Side-chain replacements in a nanobody against a Cro/C1-type HTH protein

The target is a Cro/C1-type HTH DNA-binding domain-containing protein from Parapedobacter koreensis.

Target sequence: MIIIFFKSYFYGCDYRQMALKQETLTPLGYYLAKKPVSKSKLGRMTGITKDRVGNLCNNIKSKPTIEEVYLIGLAVDGTYEKLMEYLCDGIELRPESEWDVTNAKEDY

Starting nanobody, numbered sequentially along the chain: QVQLQESGGGLVQPGGSLRLSCAASGFTLSNFAMGWFRQAPGKEREFVAASSAYYGSTNYADSVKGRFTISTDNAKNTVYLQMNSLNSGDTAVYYCAAGHKNFRPSRRPERYQYWGQGTQVTVSS

Predicted starting complex, target first:
Amino acid sequence: MIIIFFKSYFYGCDYRQMALKQETLTPLGYYLAKKPVSKSKLGRMTGITKDRVGNLCNNIKSKPTIEEVYLIGLAVDGTYEKLMEYLCDGIELRPESEWDVTNAKEDY
Amino acid sequence: QVQLQESGGGLVQPGGSLRLSCAASGFTLSNFAMGWFRQAPGKEREFVAASSAYYGSTNYADSVKGRFTISTDNAKNTVYLQMNSLNSGDTAVYYCAAGHKNFRPSRRPERYQYWGQGTQVTVSS
Repeated sequence: MIIIFFKSYFYGCDYRQMALKQETLTPLGYYLAKKPVSKSKLGRMTGITKDRVGNLCNNIKSKPTIEEVYLIGLAVDGTYEKLMEYLCDGIELRPESEWDVTNAKEDY
Repeated sequence: QVQLQESGGGLVQPGGSLRLSCAASGFTLSNFAMGWFRQAPGKEREFVAASSAYYGSTNYADSVKGRFTISTDNAKNTVYLQMNSLNSGDTAVYYCAAGHKNFRPSRRPERYQYWGQGTQVTVSS
């Protein structure tokens, strides 16, 4: 019997190690570090390579596609909504006072 | 050892101003989303303001927008909350909080990993 379930999914997304080493962990990385799904199993479920998942977890400049968020959410939660809400937290529309103002009159 | 220490609270008259400071130690605050929350007696902790250097963005509660300004001084590793036009509804204990690196400035307290002990602001005539 091979027991490589908890250690293997922590490696690329281990937020405890990232805090100690002051490495960059993306919001997706923090989310996945708390799930009992390894990067390799995630890859088999979604078709997203282990290297791509690792890059999404550790490189803030690597932006997940909509399809990737959807598939990862299905794989780890059975639904996309929790992951989407987590990743989009802090994204807001501009103030409503700016919606109807024609400050960009040059657009016309 | 990570610590956040608020200061600058006190008693102020309605219409007055205060500037709260939050000195960070044990980490470099420019790498984190920083937030201010407040709690009045018998009420839940509510969001006041937050900012993130990476995203270059700030968010304010509607009740303080235009009156409060969050800012940072990276050289001093300190985040500030400038509070103008204070009224009695602003009376509360104010808490500084730090999130995780690369996170957006969140309105949700559960997104913040580190918290200060709080500083009392009282607006009274």

All structures and outcomes here are computed predictions, not experimental measurements.

Q: Is the N102F candidate worth synthesizing if my goal is tighter binding?

A: Likely yes, as it is predicted to bind better than the starting design. In the binder's CDR3 loop, Asn102 hydrogen-bonds to the backbone of the target's Leu25 and rests against Ile60. Phe102 gives up that bond but spreads across the target's Thr24, Pro27 and Ile60, suggesting that this largely nonpolar patch favors a broad ring. Elsewhere, binder Asn59 and His100 gain hydrogen bonds to the target's Gly90 backbone and Tyr30, respectively. This candidate becomes the reference, the design on which further replacements are made and judged.

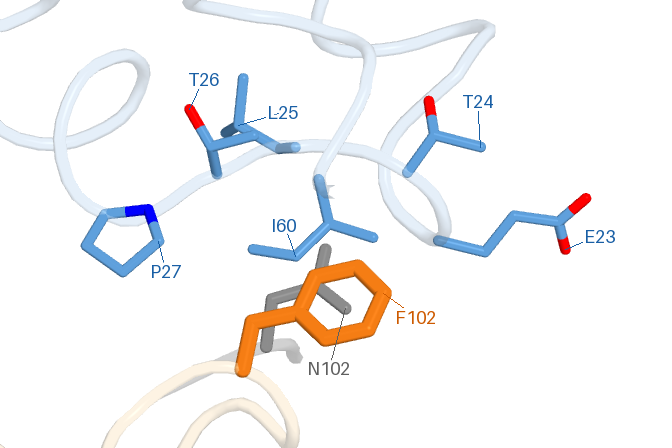
N102F near target Thr24, Leu25, Pro27 and Ile60, with the old side chain gray, the new one orange and target residues blue. These views use one predicted model apiece and draw its polar contacts as dashes; the text follows the consensus of the predictions, so the two can differ.

Q: What is the verdict on P105I/S106D: tighter, looser or the same binding?

A: Much looser, by prediction. In the reference's CDR3, Pro105 grazes the target's Gly90 and Ser106 hydrogen-bonds to its Asp89. The candidate cannot be placed reliably on the target. An aspartate beside Asp89 could be repelled, and losing proline could loosen the loop, but the two effects cannot be separated here.

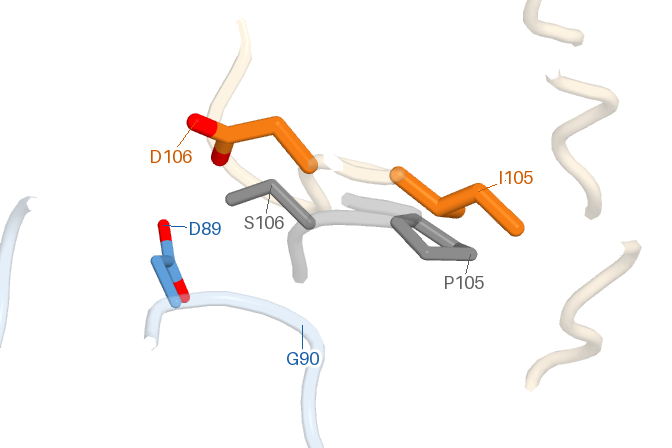
P105I/S106D beside target Asp89 and Gly90.

Q: If we swap in S106Y, does the binder hold onto the target any differently?

A: Yes, it is expected to lose much of its hold. No dependable complex emerges once tyrosine replaces the serine that bonds to the target's Asp89. Tyrosine also has a hydroxyl, but carries it at the far end of a bulky ring, probably too far out to serve the same partner. The reference keeps Ser106.

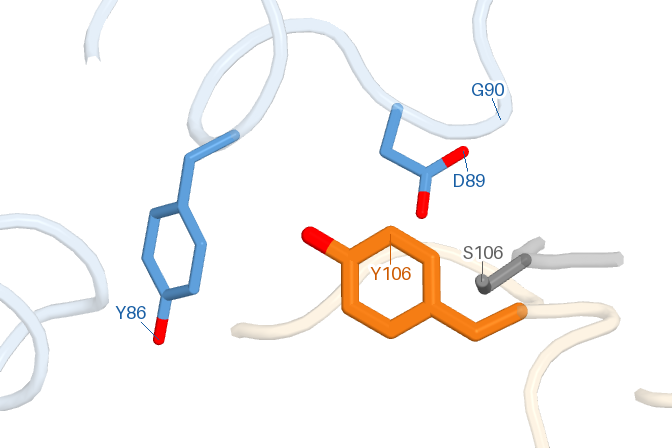
S106Y with target Tyr86, Asp89 and Gly90.

Q: Is binding better after Y54F/F103L, or not?

A: It is not; the prediction is far worse. In the binder's CDR2, Phe54 lies against the target's Ile60 just as Tyr54 does. In CDR3, however, Phe103 nestles among the target's Pro27, Tyr30 and Tyr86, and Leu103 finds no lasting partner. The binder moves, losing its His100 hydrogen bond to target Tyr30 and its Arg108 salt bridge to target Asp89. The missing ring at 103 is the likelier cause, though this pair does not isolate it.

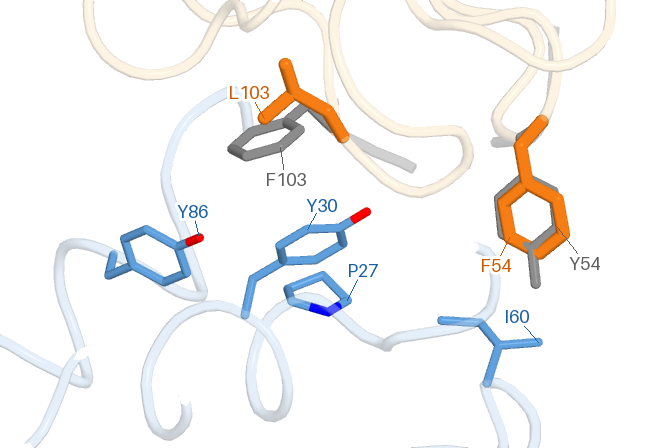
Y54F/F103L with target Pro27, Tyr30, Ile60 and Tyr86.

Q: Can Y55N be regarded as beneficial for engaging the target?

A: No, it is predicted to be strongly detrimental. Tyr55 in CDR2 only brushes the target's Ile60, and Asn55 makes no consistent contact. The binder settles differently: its Tyr54 gains a hydrogen bond to target Lys63, but its Asn59, Phe102 and Arg108 lose their packing against target Glu92, Pro27 and Asp89, respectively. So light a contact hardly explains the cost, and the tyrosine may instead support the binder's own loops.

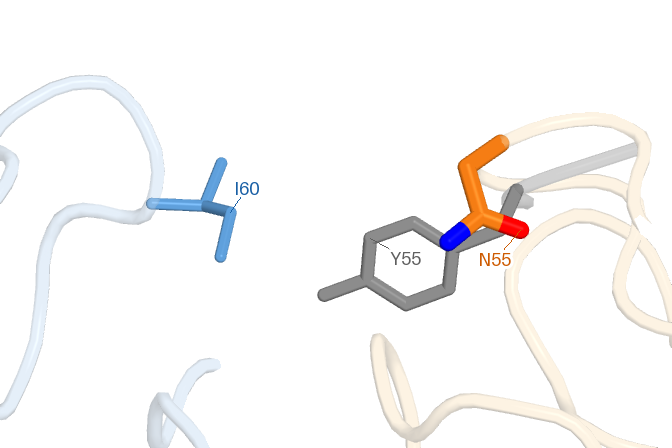
Y55N beside target Ile60.

Q: Would G99A be worth making in pursuit of tighter binding?

A: Probably so, since modelled binding improves. Neither glycine nor alanine at this CDR3 position keeps in touch with the target, and binder Phe102 even loses its contact with target Pro27, so the contacts do not explain the gain. Alanine allows fewer backbone shapes than glycine and may steady the loop. The reference now carries G99A/N102F.

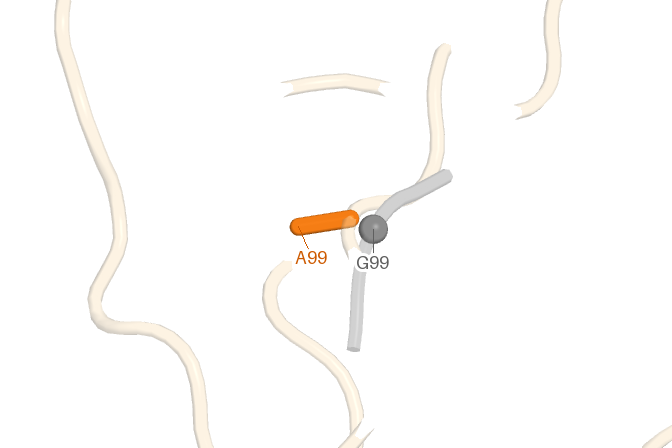
G99A, with no target residue close enough to be drawn.

Q: Tighter, looser or the same: how does P105Q come out?

A: Looser, according to the prediction. Gln105 skims the target's Gly90 much as Pro105 does. Binder Asn59 gains a hydrogen bond to target Glu92, but loses its packing there and its bond to the Gly90 backbone. Proline's value may lie in the backbone constraint it places on CDR3, and it stays in the reference.

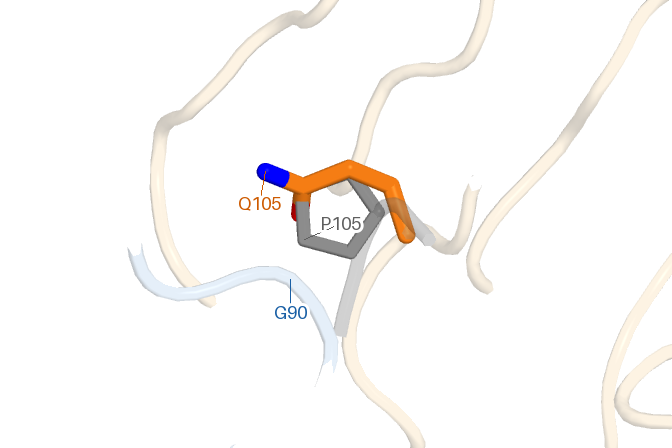
P105Q beside target Gly90.

Q: Does the binder's grip change if we put in H100V?

A: Yes, the computed grip is far weaker. His100 in CDR3 lies against the target's Tyr30, whereas Val100 makes only glancing contact with its Gln22 and Leu25. A short, branched side chain probably cannot stand in for a flat ring that can both meet the tyrosine and offer it a hydrogen bond.

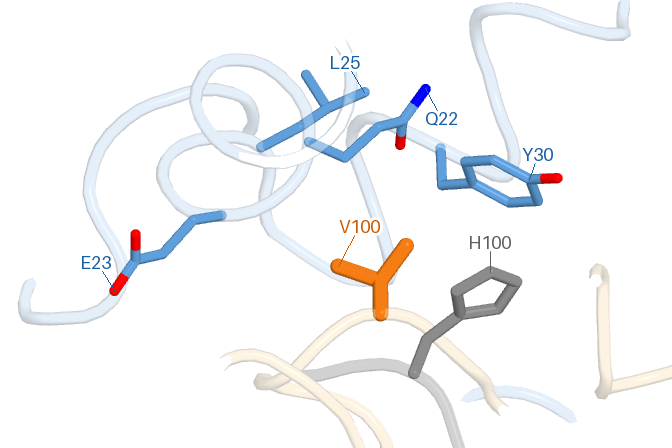
H100V with target Gln22, Glu23, Leu25 and Tyr30.

Q: Does Y55S improve binding, or not?

A: No, predicted binding is much worse. With serine in place of the tyrosine at the edge of target Ile60, the binder has no well-defined position on the target. Serine keeps a hydroxyl, yet it fares badly just as asparagine does, which points to the large ring as the useful part of binder Tyr55.

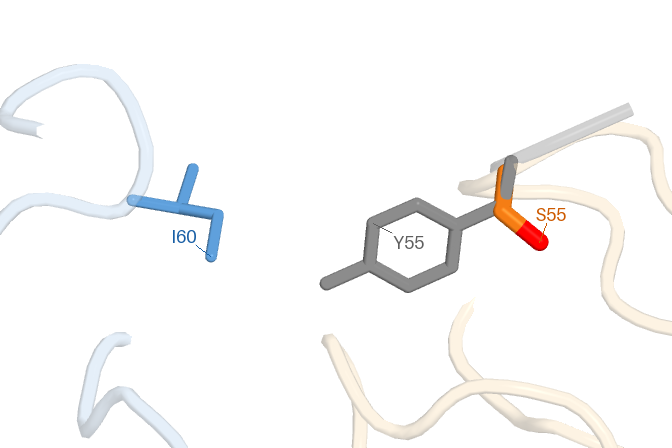
Y55S near target Ile60, with the candidate laid onto the reference's pose.

Q: Should R108F count as a benefit to target engagement?

A: No, it is computed to be highly detrimental. Arg108 in CDR3 forms a salt bridge with the target's Asp89, and the phenylalanine candidate yields no trustworthy bound arrangement. An uncharged ring offers a carboxylate neither an opposite charge nor a hydrogen bond, which plausibly accounts for the loss.

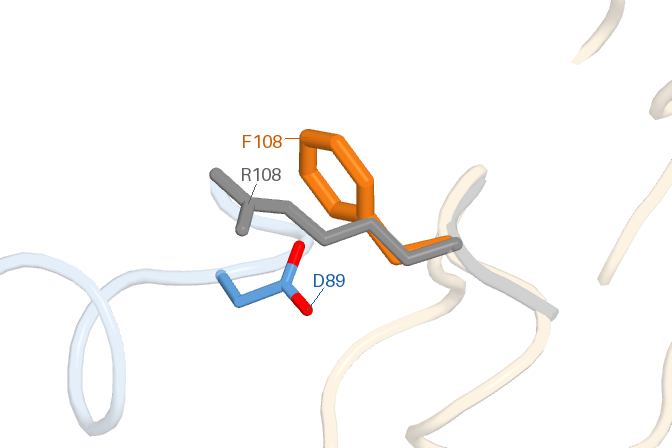
R108F near target Asp89, with the candidate laid onto the reference's pose.

Q: If I want tighter binding, is F102L worth synthesizing?

A: No, it is predicted to bind less well. In the current reference, Phe102 touches the target's Thr24 and Ile60, while Leu102 reaches only Ile60. Phenylalanine outperforms both asparagine and leucine here, so nonpolar character alone seems insufficient, and the ring's breadth probably matters too.

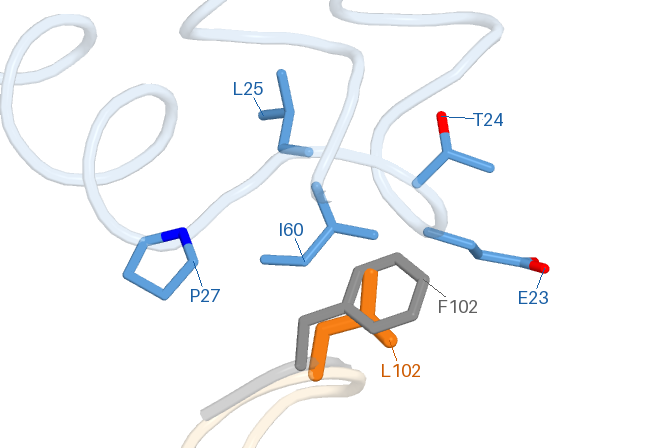
F102L with target Thr24, Leu25, Pro27 and Ile60.

Q: What is the call on F103I/R108K: tighter, looser or unchanged?

A: Far looser, as modelled. The replacements remove the binder's ring from among target Pro27, Tyr30 and Tyr86, and alter the side chain paired with target Asp89. No credible complex results. Isoleucine stays nonpolar but is not aromatic, and lysine stays positive but lacks arginine's flat, multi-donor tip. Either or both could be responsible.

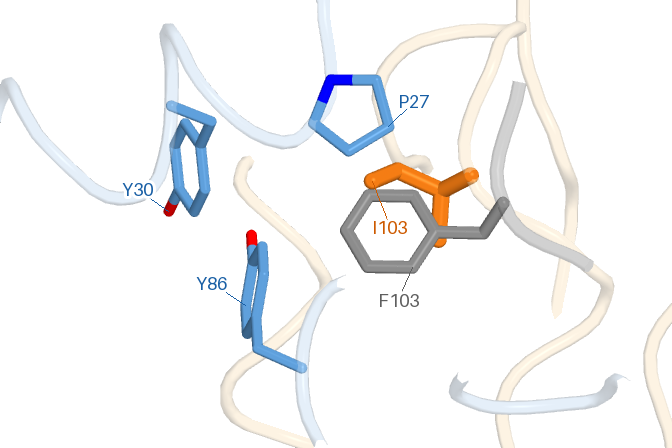
F103I with target Pro27, Tyr30 and Tyr86.

Q: With K101E swapped in, does the binder hold on any differently?

A: Yes, its predicted hold drops sharply. Lys101 in the reference's CDR3 hydrogen-bonds to the backbone of the target's Glu23, and the glutamate candidate's placement is too uncertain to read contacts from. Glutamate cannot donate a hydrogen bond as lysine does, and its negative charge may be unwelcome near Glu23.

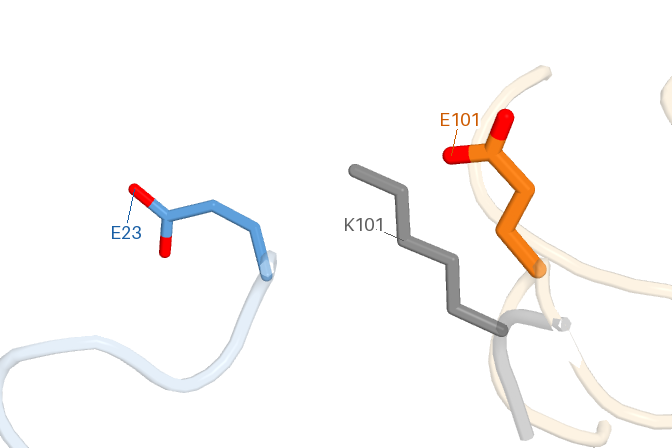
K101E beside target Glu23.

Q: After K101T/R104H, is binding better or not?

A: Not better, and by prediction far worse. In the reference, Lys101 reaches the target's Glu23 backbone, while Arg104, also in CDR3, lies along the target's Gly90 and Ile91. The candidate finds no convincing way to dock. Threonine may be too short to take over lysine's bond, but the share due to histidine is unknown.

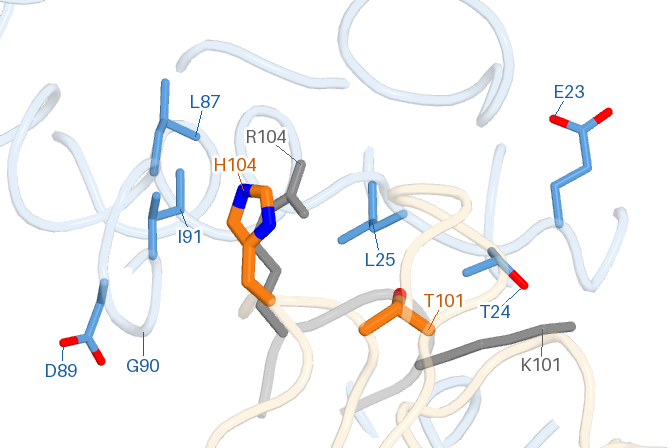
K101T/R104H with target Glu23, Thr24, Gly90 and Ile91.

Q: Can Y55G/R111Y be considered helpful for engaging the target?

A: No, the pair is expected to be very harmful. It removes the binder's Tyr55 ring near target Ile60 along with CDR3's Arg111, which leans on target Tyr86 and forms a salt bridge with Asp89. The bound position is left unresolved. Other small residues at 55 are already costly on their own, so this result says little about Tyr111.

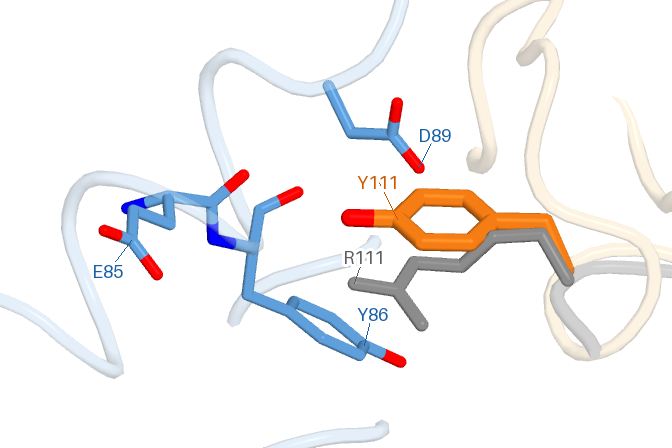
R111Y near target Glu85, Tyr86 and Asp89, with the candidate laid onto the reference's pose.

Q: Does K101R merit synthesis if tighter binding is the aim?

A: No, its predicted binding is weaker. Arg101 keeps the positive charge but loses lysine's bond to the target's Glu23 backbone and finds no stable substitute. The binder shifts, and although its Phe102 regains target Pro27, the net result is a loss. Lysine's particular reach and compact tip seem to matter beyond its charge, so the reference retains it.

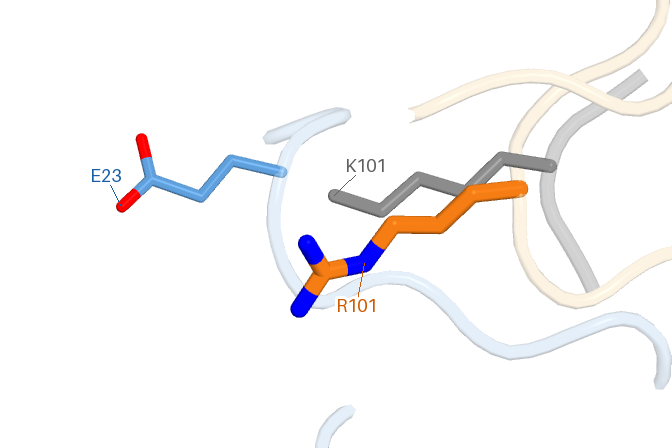
K101R beside target Glu23.

Q: What is the verdict on F32N/R104Y: tighter, looser or the same?

A: Tighter, the prediction says. Position 32 in the binder's CDR1 has no persistent contact with the target as either residue. Tyr104 covers the target's Gly90 and Ile91 as Arg104 does, and binder Phe102 recovers its contact with target Pro27. A ring may suit this uncharged stretch, where arginine makes no salt bridge, but neither replacement can be credited alone. Both are carried into the reference.

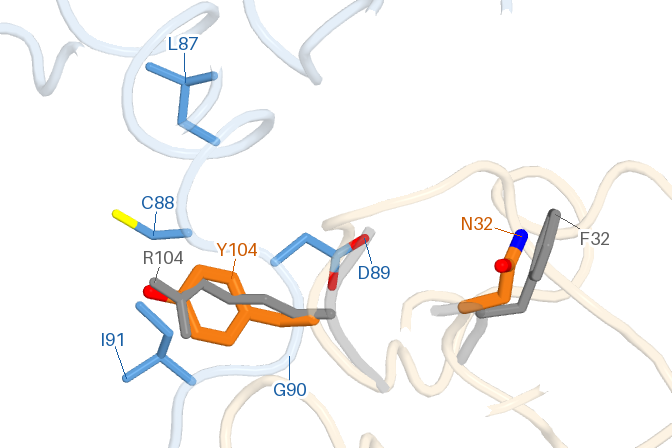
F32N/R104Y with target Leu87, Asp89, Gly90 and Ile91.

Q: If we swap in R111Y alone, does the binder's hold change?

A: Yes, it is predicted to weaken greatly. Tyr111 keeps arginine's contact with the target's Tyr86, adds one with Pro27 and hydrogen-bonds to the backbones of Tyr86 and Leu87. However, the salt bridge to target Asp89 disappears and the binder is repositioned. The new contacts apparently cannot make up for that charge pairing, and the reference is unchanged.

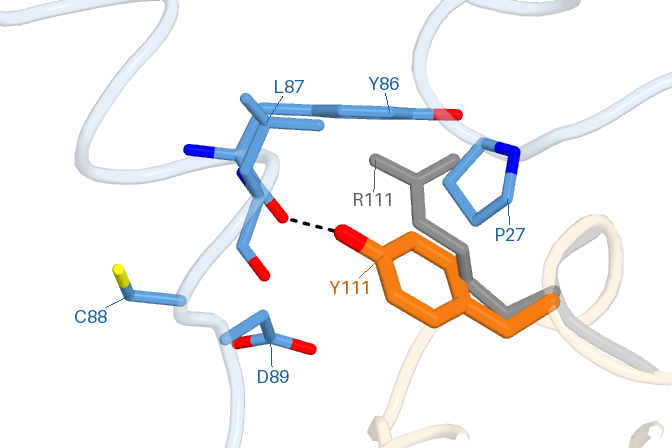
R111Y with target Pro27, Tyr86, Leu87 and Asp89, with the reference binder laid onto the candidate's pose.

The best design overall is F32N/G99A/N102F/R104Y. It is predicted to bind far better than the starting nanobody, and its interface is modelled with confidence.

Final sequence: QVQLQESGGGLVQPGGSLRLSCAASGFTLSNNAMGWFRQAPGKEREFVAASSAYYGSTNYADSVKGRFTISTDNAKNTVYLQMNSLNSGDTAVYYCAAAHKFFYPSRRPERYQYWGQGTQVTVSS

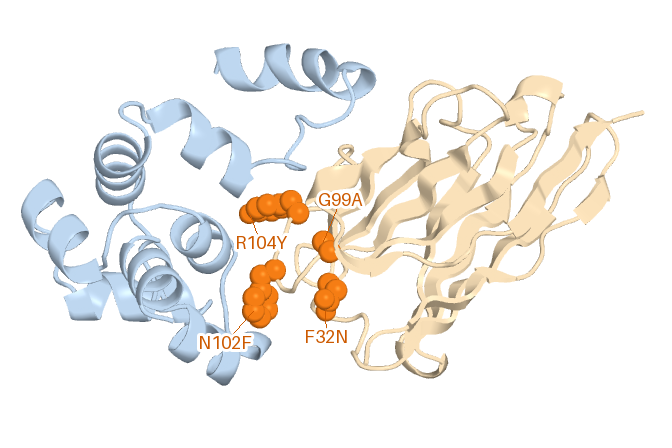
The whole final complex, with the target pale blue, the binder pale orange and the side chains that differ from the start as orange spheres.

Q: What does this target want from a binder?

A: The predictions favor a CDR3 that brings rings to the target's nonpolar and aromatic surfaces. Binder His100 meets target Tyr30, Phe102 spans Pro27 and Ile60, and Phe103 sits among Pro27, Tyr30 and Tyr86. Binder Tyr104 covers target Gly90 and Ile91, though its benefit is seen only together with Asn32.

At the target's acidic residues, the predictions favor positive charges and well-placed hydrogen-bond donors. Target Asp89 takes salt bridges from binder Arg108 and Arg111 and a hydrogen bond from the small Ser106, while the target's Glu23 backbone is best served by Lys101. Binder Arg107 pairs with target Glu92, and binder Asn59 bonds to the Gly90 backbone, although neither is tested by replacement. Binder Tyr54 adds contact with target Ile60.

Residues with little or no direct contact also count: the predictions prefer Tyr55, Ala99 and Pro105 in the binder, possibly for loop shape. They argue against shrinking Tyr55, exchanging the CDR3 rings for aliphatic side chains, placing acids beside the target's acids, and trading the arginines at target Asp89 for aromatic residues, even when new contacts form.